The target is a Pseudomonas protein containing an antitoxin Xre/MbcA/ParS toxin-binding domain, and the sequence used may be just one domain of it. The binding site spans several helices and their neighbouring loops.

Target sequence: MVVALGEELKVTPVKPSAILAGVRIENLSHLELVFLVKKGFALEALNEMLNVSELYSSKKILTRIMGKSIRTLKRHVLQRGPLLLNEYQSAVALQYALVLEHASLAFGNQRLAENWLKKPCNQFEGEIPLELIDNFWGYRLITDYLERVISGVYQ

Starting binder, a 73-residue minibinder: SEEKEKLYKELEELYEEKKRLYRKLGKRGKNKKIQKKVSIYPSLLFDDNDPDYVAIKKYFNKRYEEIAEKLKQ

Folding the sequences together gives this model.
Amino acid sequence: MVVALGEELKVTPVKPSAILAGVRIENLSHLELVFLVKKGFALEALNEMLNVSELYSSKKILTRIMGKSIRTLKRHVLQRGPLLLNEYQSAVALQYALVLEHASLAFGNQRLAENWLKKPCNQFEGEIPLELIDNFWGYRLITDYLERVISGVYQ
Amino acid sequence: SEEKEKLYKELEELYEEKKRLYRKLGKRGKNKKIQKKVSIYPSLLFDDNDPDYVAIKKYFNKRYEEIAEKLKQ
Repeated sequence: MVVALGEELKVTPVKPSAILAGVRIENLSHLELVFLVKKGFALEALNEMLNVSELYSSKKILTRIMGKSIRTLKRHVLQRGPLLLNEYQSAVALQYALVLEHASLAFGNQRLAENWLKKPCNQFEGEIPLELIDNFWGYRLITDYLERVISGVYQ
Repeated sequence: SEEKEKLYKELEELYEEKKRLYRKLGKRGKNKKIQKKVSIYPSLLFDDNDPDYVAIKKYFNKRYEEIAEKLKQ
């Protein structure tokens, strides 16, 4: 039995995570998020989420999340049938969505967030935050830092 | 609120305009399978360096960011 999770969207979604998931997720428990991720997100929704960001809209990010070449992905979408991300792909896609949301909040807007994401970061020993998102510990490092920026602890 | 409802409708209209523009751009090609899917998977099916695709993407991203920023207020 499939149980509907999250608040049904009555308006066009604006947050990257809502675009990706097709539901508002901010009030979901971690366990509810696990089930949402296990269900898997639509590839169409992933494409739409990545396209709200000039930084995320590159074919590089899409192939990194999917673990498949552009040629393979093109063939699959042209052969009919909706495509779902698997659990791992969905978890990583959600990490990208949440990082963009949190960075936009931390730095004030999406343009500033993207500028931060693409440049070497002294707090991460010169690593580029965008390159760390697809690893869970990189995601943790980024979100912990952004929470400190939002709260004003880090200056 | 009434102001937020107007912004959400504006966003909906922006997404529909984007789809229409991508469909129009896709009709320049000869592959009918691509034409059917190009508004769904534009980043997969358009060349990243196609100047018309780049222009549409920039227009959408700018408008999306403006609307999203207003919805924070």

The binder has three helices. Its long loop, between the second and third, sets Y41 and L44 against the target around L43, L62, I70, L73 and V77, while the first and third helices lie near target V14 and V52. All structures and outcomes here are computed predictions, not measurements. Each design is made from the baseline, the best binder so far, and compared with it.

## Design 1

E12L with N61E scores far below the starting binder. Originally, position 12 only grazes target T12, and position 61 sits loosely beside target N51 through E54. The variant cannot be placed reliably, so repulsion between the new glutamate and target E54 is only a possibility.

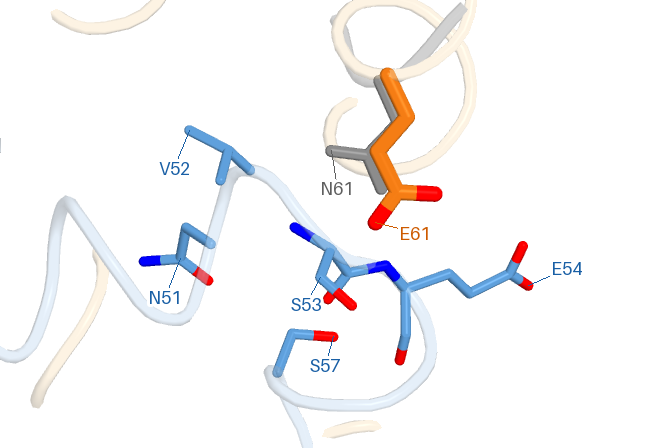
N61E, overlaid on the earlier pose near target N51 through E54 and S57, with the old side chain gray, the new one orange and target residues blue. Only one of the repeated predictions is pictured each time, with dashes for its possible hydrogen bonds; a bond that most other predictions lack is treated as absent in the text.

## Design 2

S43T, L44A and Y64V bring a large predicted loss, and no dependable pose. In the baseline, S43 hydrogen-bonds to target N47, L44 nestles among target L62, I70, L73, K74 and V77, and Y64 covers target V14 and V52. Shrinking the latter two side chains probably leaves greasy surface unfilled.

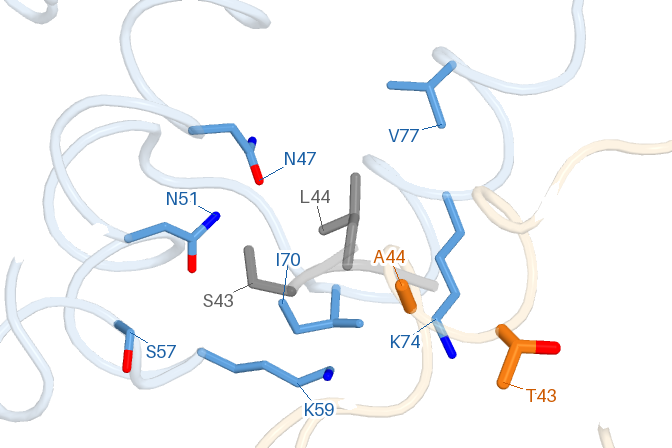
L44A and S43T, overlaid on the earlier pose near target N47, K59, I70, K74 and V77.

## Design 3

E12T, F46Q and D48W score level with the baseline and are not kept. Position 12 stays peripheral, and the backbone hydrogen bond at 46 moves from target K59 to K74. Tryptophan 48 gives up the salt bridge to target K59 but lies against N47, K59 and I70, so packing may compensate for the charge pair.

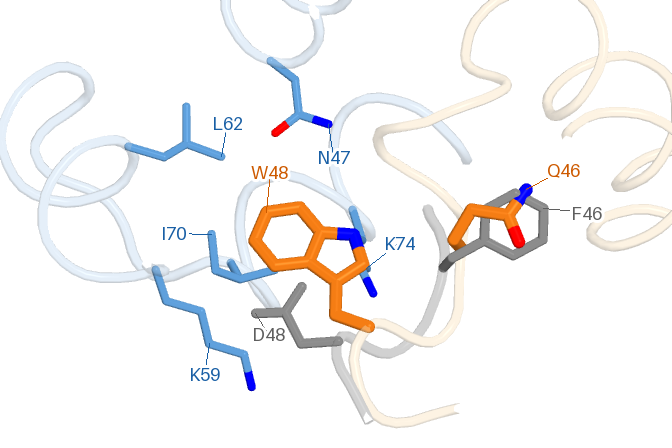
D48W and F46Q near target N47, K59, L62, I70 and K74, with the old binder overlaid on the new pose.

## Design 4

With L11T, K37R and Y53V, the binder is expected to be much weaker. L11 had rested on target T12 and V14, K37 had hydrogen-bonded to the backbone of target V77, and Y53 was marginal. Threonine offers less hydrophobic surface than leucine, but without a trustworthy pose the cause stays open.

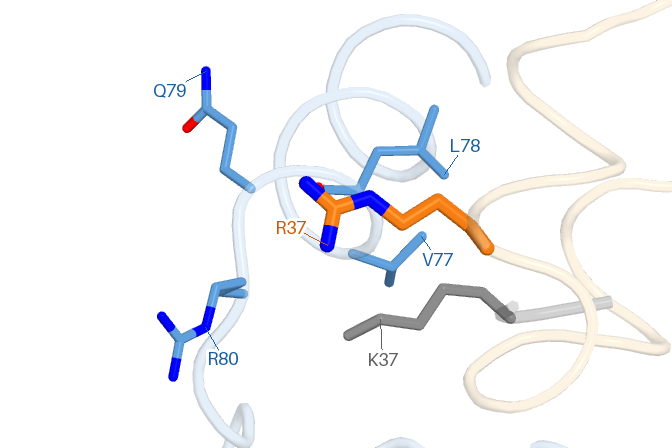
K37R, overlaid on the earlier pose near target V77 through R80.

## Design 5

K18E, K37Q and Y41W score far below the baseline, again with uncertain placement. K18 had no stable partner, whereas Y41 fitted against target L43, E44, N47 and V77. Tryptophan may be too bulky there, though glutamine also shortens the reach of position 37 toward target V77.

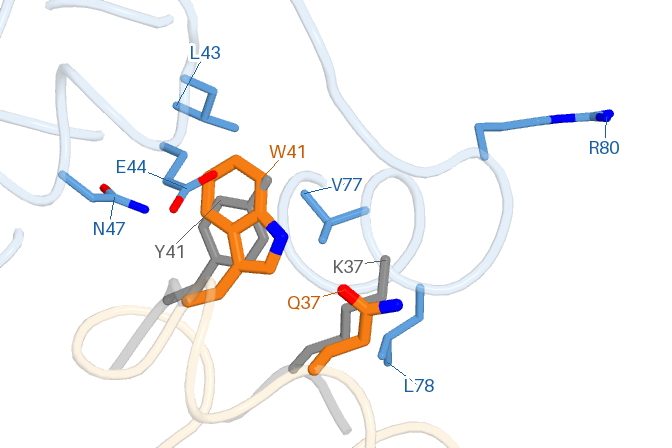
Y41W and K37Q near target L43, E44, N47, V77, L78 and R80.

## Design 6

K18R and N61F give a predicted gain and become the baseline. On the first helix, the previously idle position 18 now leans on target N51 and hydrogen-bonds to its backbone. On the third, phenylalanine covers target N51, V52, S53 and E54, which asparagine only brushed. Both plausibly help by closing in on the same stretch.

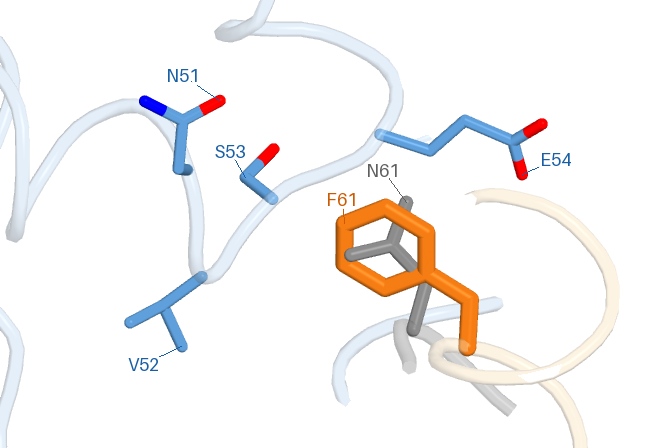
N61F beside target N51, V52, S53 and E54.

## Design 7

Y15M, E65Y and A68V score above the baseline and are carried forward. Tyrosine 65 trades a salt bridge with target R111 for packing on Q110 and hydrogen bonds to E114 and the E54 backbone. A neutral ring with a hydroxyl seems suited to this patch of mixed charge, although its share of the gain is not isolated. M15 touches the target less than tyrosine did, and V68 just reaches target V14.

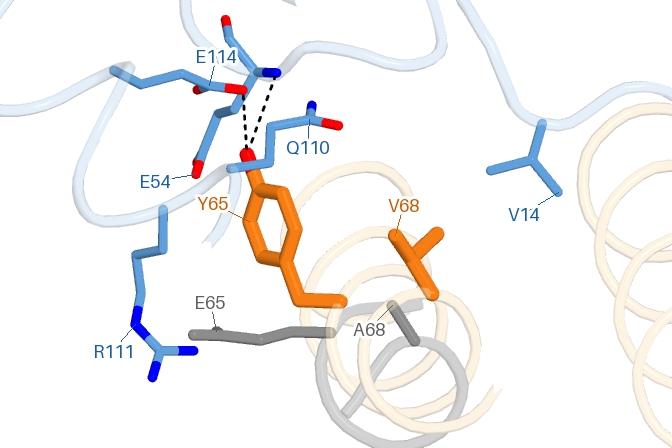
E65Y and A68V near target V14, E54, Q110, R111 and E114.

## Design 8

A large predicted loss follows F46A, D47A and E69Y. Position 46 keeps its backbone bond to target K59, position 47 stays marginal, and position 69 loses its faint contact with target G108 and N109. The clearer changes are indirect: L44 leaves target V77, and D48 loses its salt bridge. F46 and D47 may therefore help shape the loop.

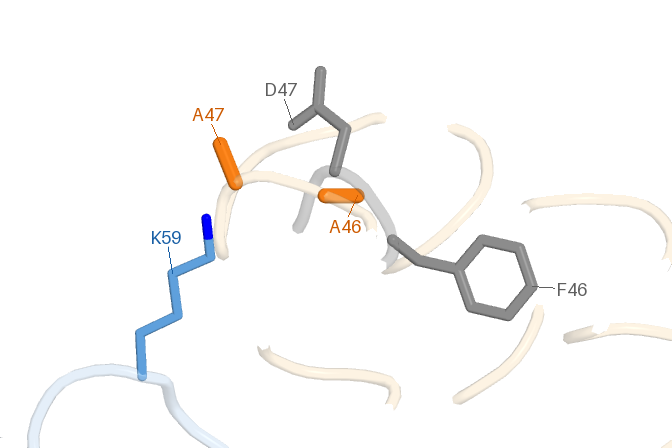
F46A and D47A beside target K59.

## Design 9

Y64L with E69K is expected to be a weaker binder. Leucine still packs on target V52, as tyrosine did, and lysine 69 gives up only a light touch on target G108 and N109. The contacts do not explain the drop.

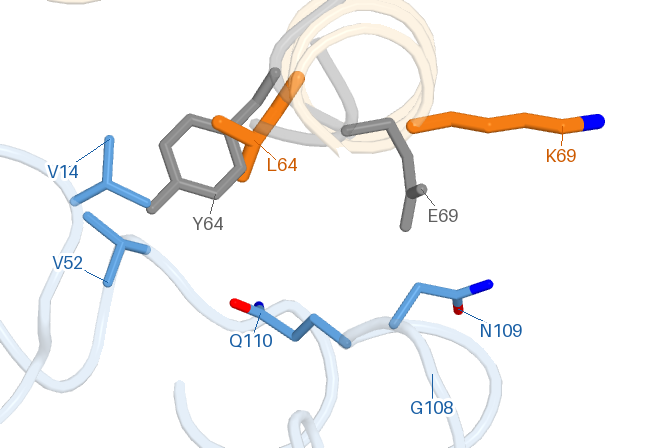
Y64L and E69K near target V14, V52, G108, N109 and Q110.

## Design 10

L11H, R18T and I34W fall far below the baseline in score. Histidine settles on target V14, and tryptophan extends from target L78 onto K74 and V77. However, threonine 18 no longer reaches target N51, binder L44 loses target K74, and the D48 salt bridge breaks. The added bulk may be disturbing the neighbouring loop.

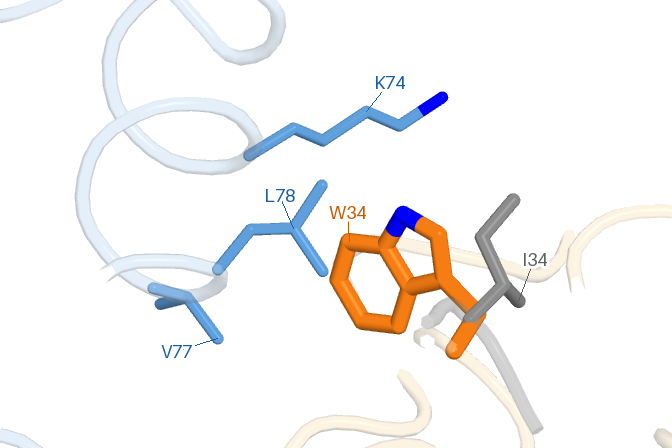
I34W beside target K74, V77 and L78.

## Design 11

R18H, Y41V and F61I produce a predicted loss. Histidine stays on target N51 without the hydrogen bond, valine retains only L43 of the tyrosine's target partners, and isoleucine loses target V52. Each smaller side chain does less, so any of them could contribute.

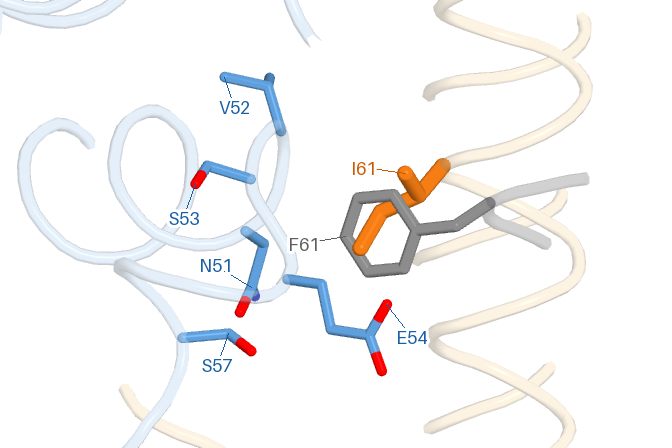
F61I near target N51 through E54 and S57.

## Design 12

P42S and K57I score far below the baseline, leaving no credible pose. Isoleucine cannot make the lysine side chain's hydrogen bond to target S57. P42 only skimmed target N51, but replacing a proline may loosen the loop between Y41 and L44.

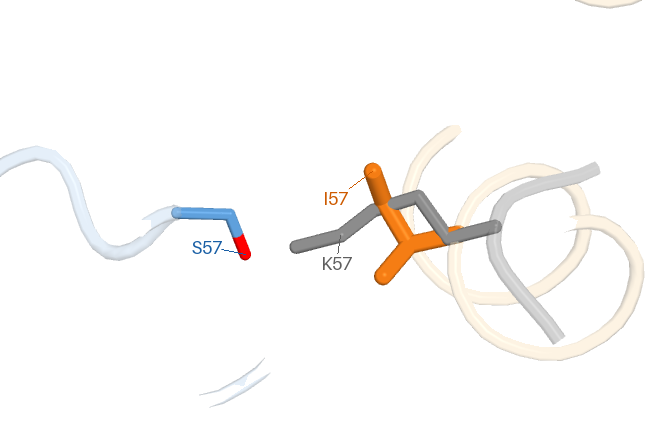
K57I beside target S57.

## Design 13

K30L, I34Q and Y59A are expected to make a stronger binder, which becomes the baseline. Binder positions 30 and 59 have no consistent target contact before or after, and glutamine 34 rests on target L78 as isoleucine did. Elsewhere, P42 gains packing on target N51, and Y65 on target E114. Any benefit appears indirect.

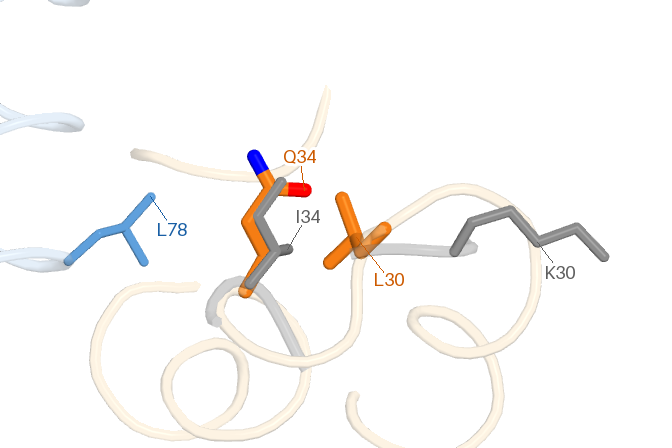
I34Q and K30L, with target L78.

## Design 14

E12N, I40L and F61L leave the score essentially unchanged, so the baseline stands. Asparagine adds a hydrogen bond to target T12, leucine 40 keeps target E44, and leucine 61 covers target V52, S53 and E54 as phenylalanine did. Some packing on target N51 and E114 is lost elsewhere. Position 61 apparently need not be aromatic.

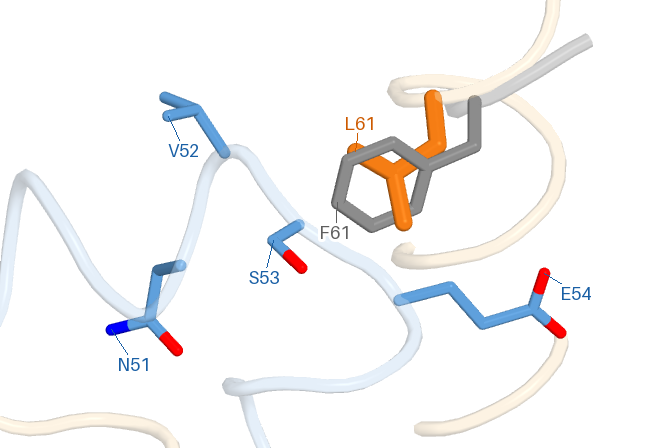
F61L beside target N51, V52, S53 and E54.

## Design 15

For Y53L, F61N and Y65K, the predicted loss is large and the pose unresolved. Y53 had only grazed target S57. The likelier cost is removing both the ring over target V52 through E54 and the ring against target Q110, R111 and E114.

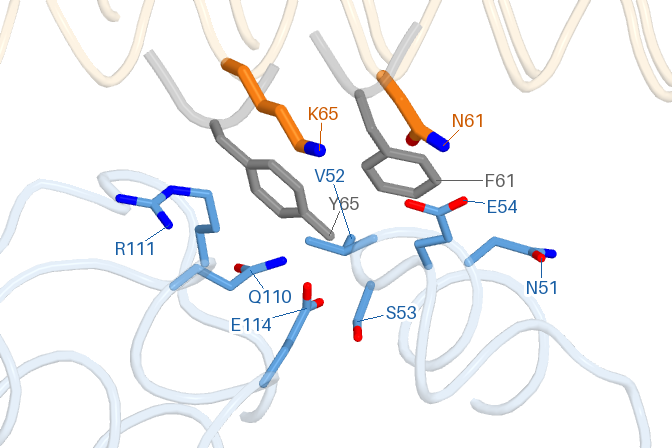
Y65K and F61N near target N51 through E54, Q110, R111 and E114.

## Design 16

V38A, F61N and Y65R score below the baseline. Position 38 remains out of contact. Asparagine hydrogen-bonds to the backbone of target S53 but leaves V52, while arginine forms a salt bridge with target E114 but loses R111 and the E54 backbone. The new polar bonds do not seem to replace what the rings supplied.

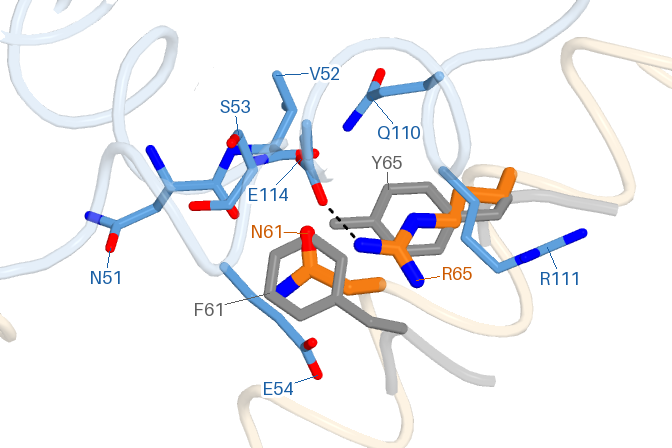
Y65R and F61N near target N51 through E54, Q110, R111 and E114.

## Design 17

P42Q, L44F and K57R are expected to weaken binding greatly. Glutamine loses target N51, while arginine keeps a hydrogen bond to target S57. Phenylalanine gains target L43 and N47 but loses I70, K74 and the backbone bond to K59. The whole binder shifts and the D48 salt bridge goes, suggesting a poor fit of the ring, a looser loop, or both.

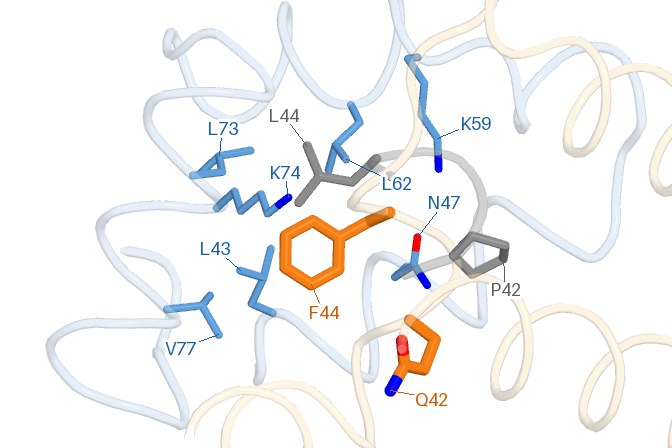
L44F and P42Q near target L43, N47, K59, L62, L73, K74 and V77.

## What this target wants

The best binder is design 13, which scores far above the start and has a confidently predicted interface. It carries Y15M, K18R, K30L, I34Q, Y59A, N61F, E65Y and A68V.

Final sequence: SEEKEKLYKELEELMEERKRLYRKLGKRGLNKKQQKKVSIYPSLLFDDNDPDYVAIKKAFFKRYYEIVEKLKQ

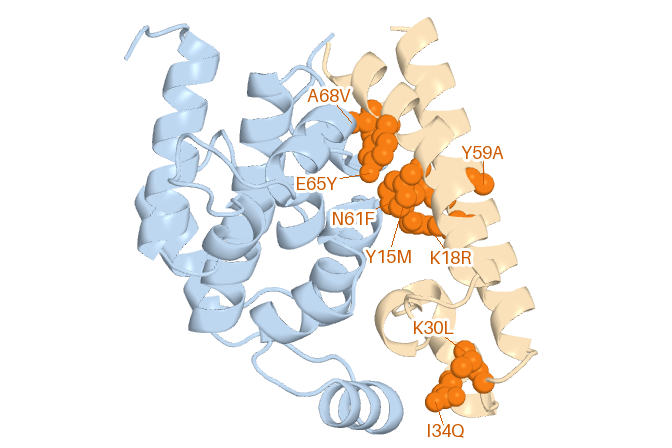
The final complex, with the target pale blue, the binder pale orange and side chains that differ from the start as orange spheres.

Mutations always came in groups, so preferences at single positions are inferences. In the binder's loop, the predictions favor leucine at 44 for the hydrophobic patch around target L62, I70, L73 and V77, and tyrosine at 41 against target L43, E44 and N47. Designs with larger or smaller residues at either position lose ground. P42, F46 and D47 may support the loop, whose backbone bonds to target K59, while position 48 appears to accept either a salt bridge or packing.

On the helices, the predictions favor a long hydrogen-bond donor at 18, arginine, reaching target N51, and phenylalanine or leucine at 61 covering target V52 through E54. They also favor tyrosine at 64 on target V52, tyrosine at 65 against target Q110, R111 and E114, and lysine at 57 bonding to target S57. They count against resizing the loop's anchors, replacing its proline, or trading the packing at 61 and 65 for polar or charged side chains.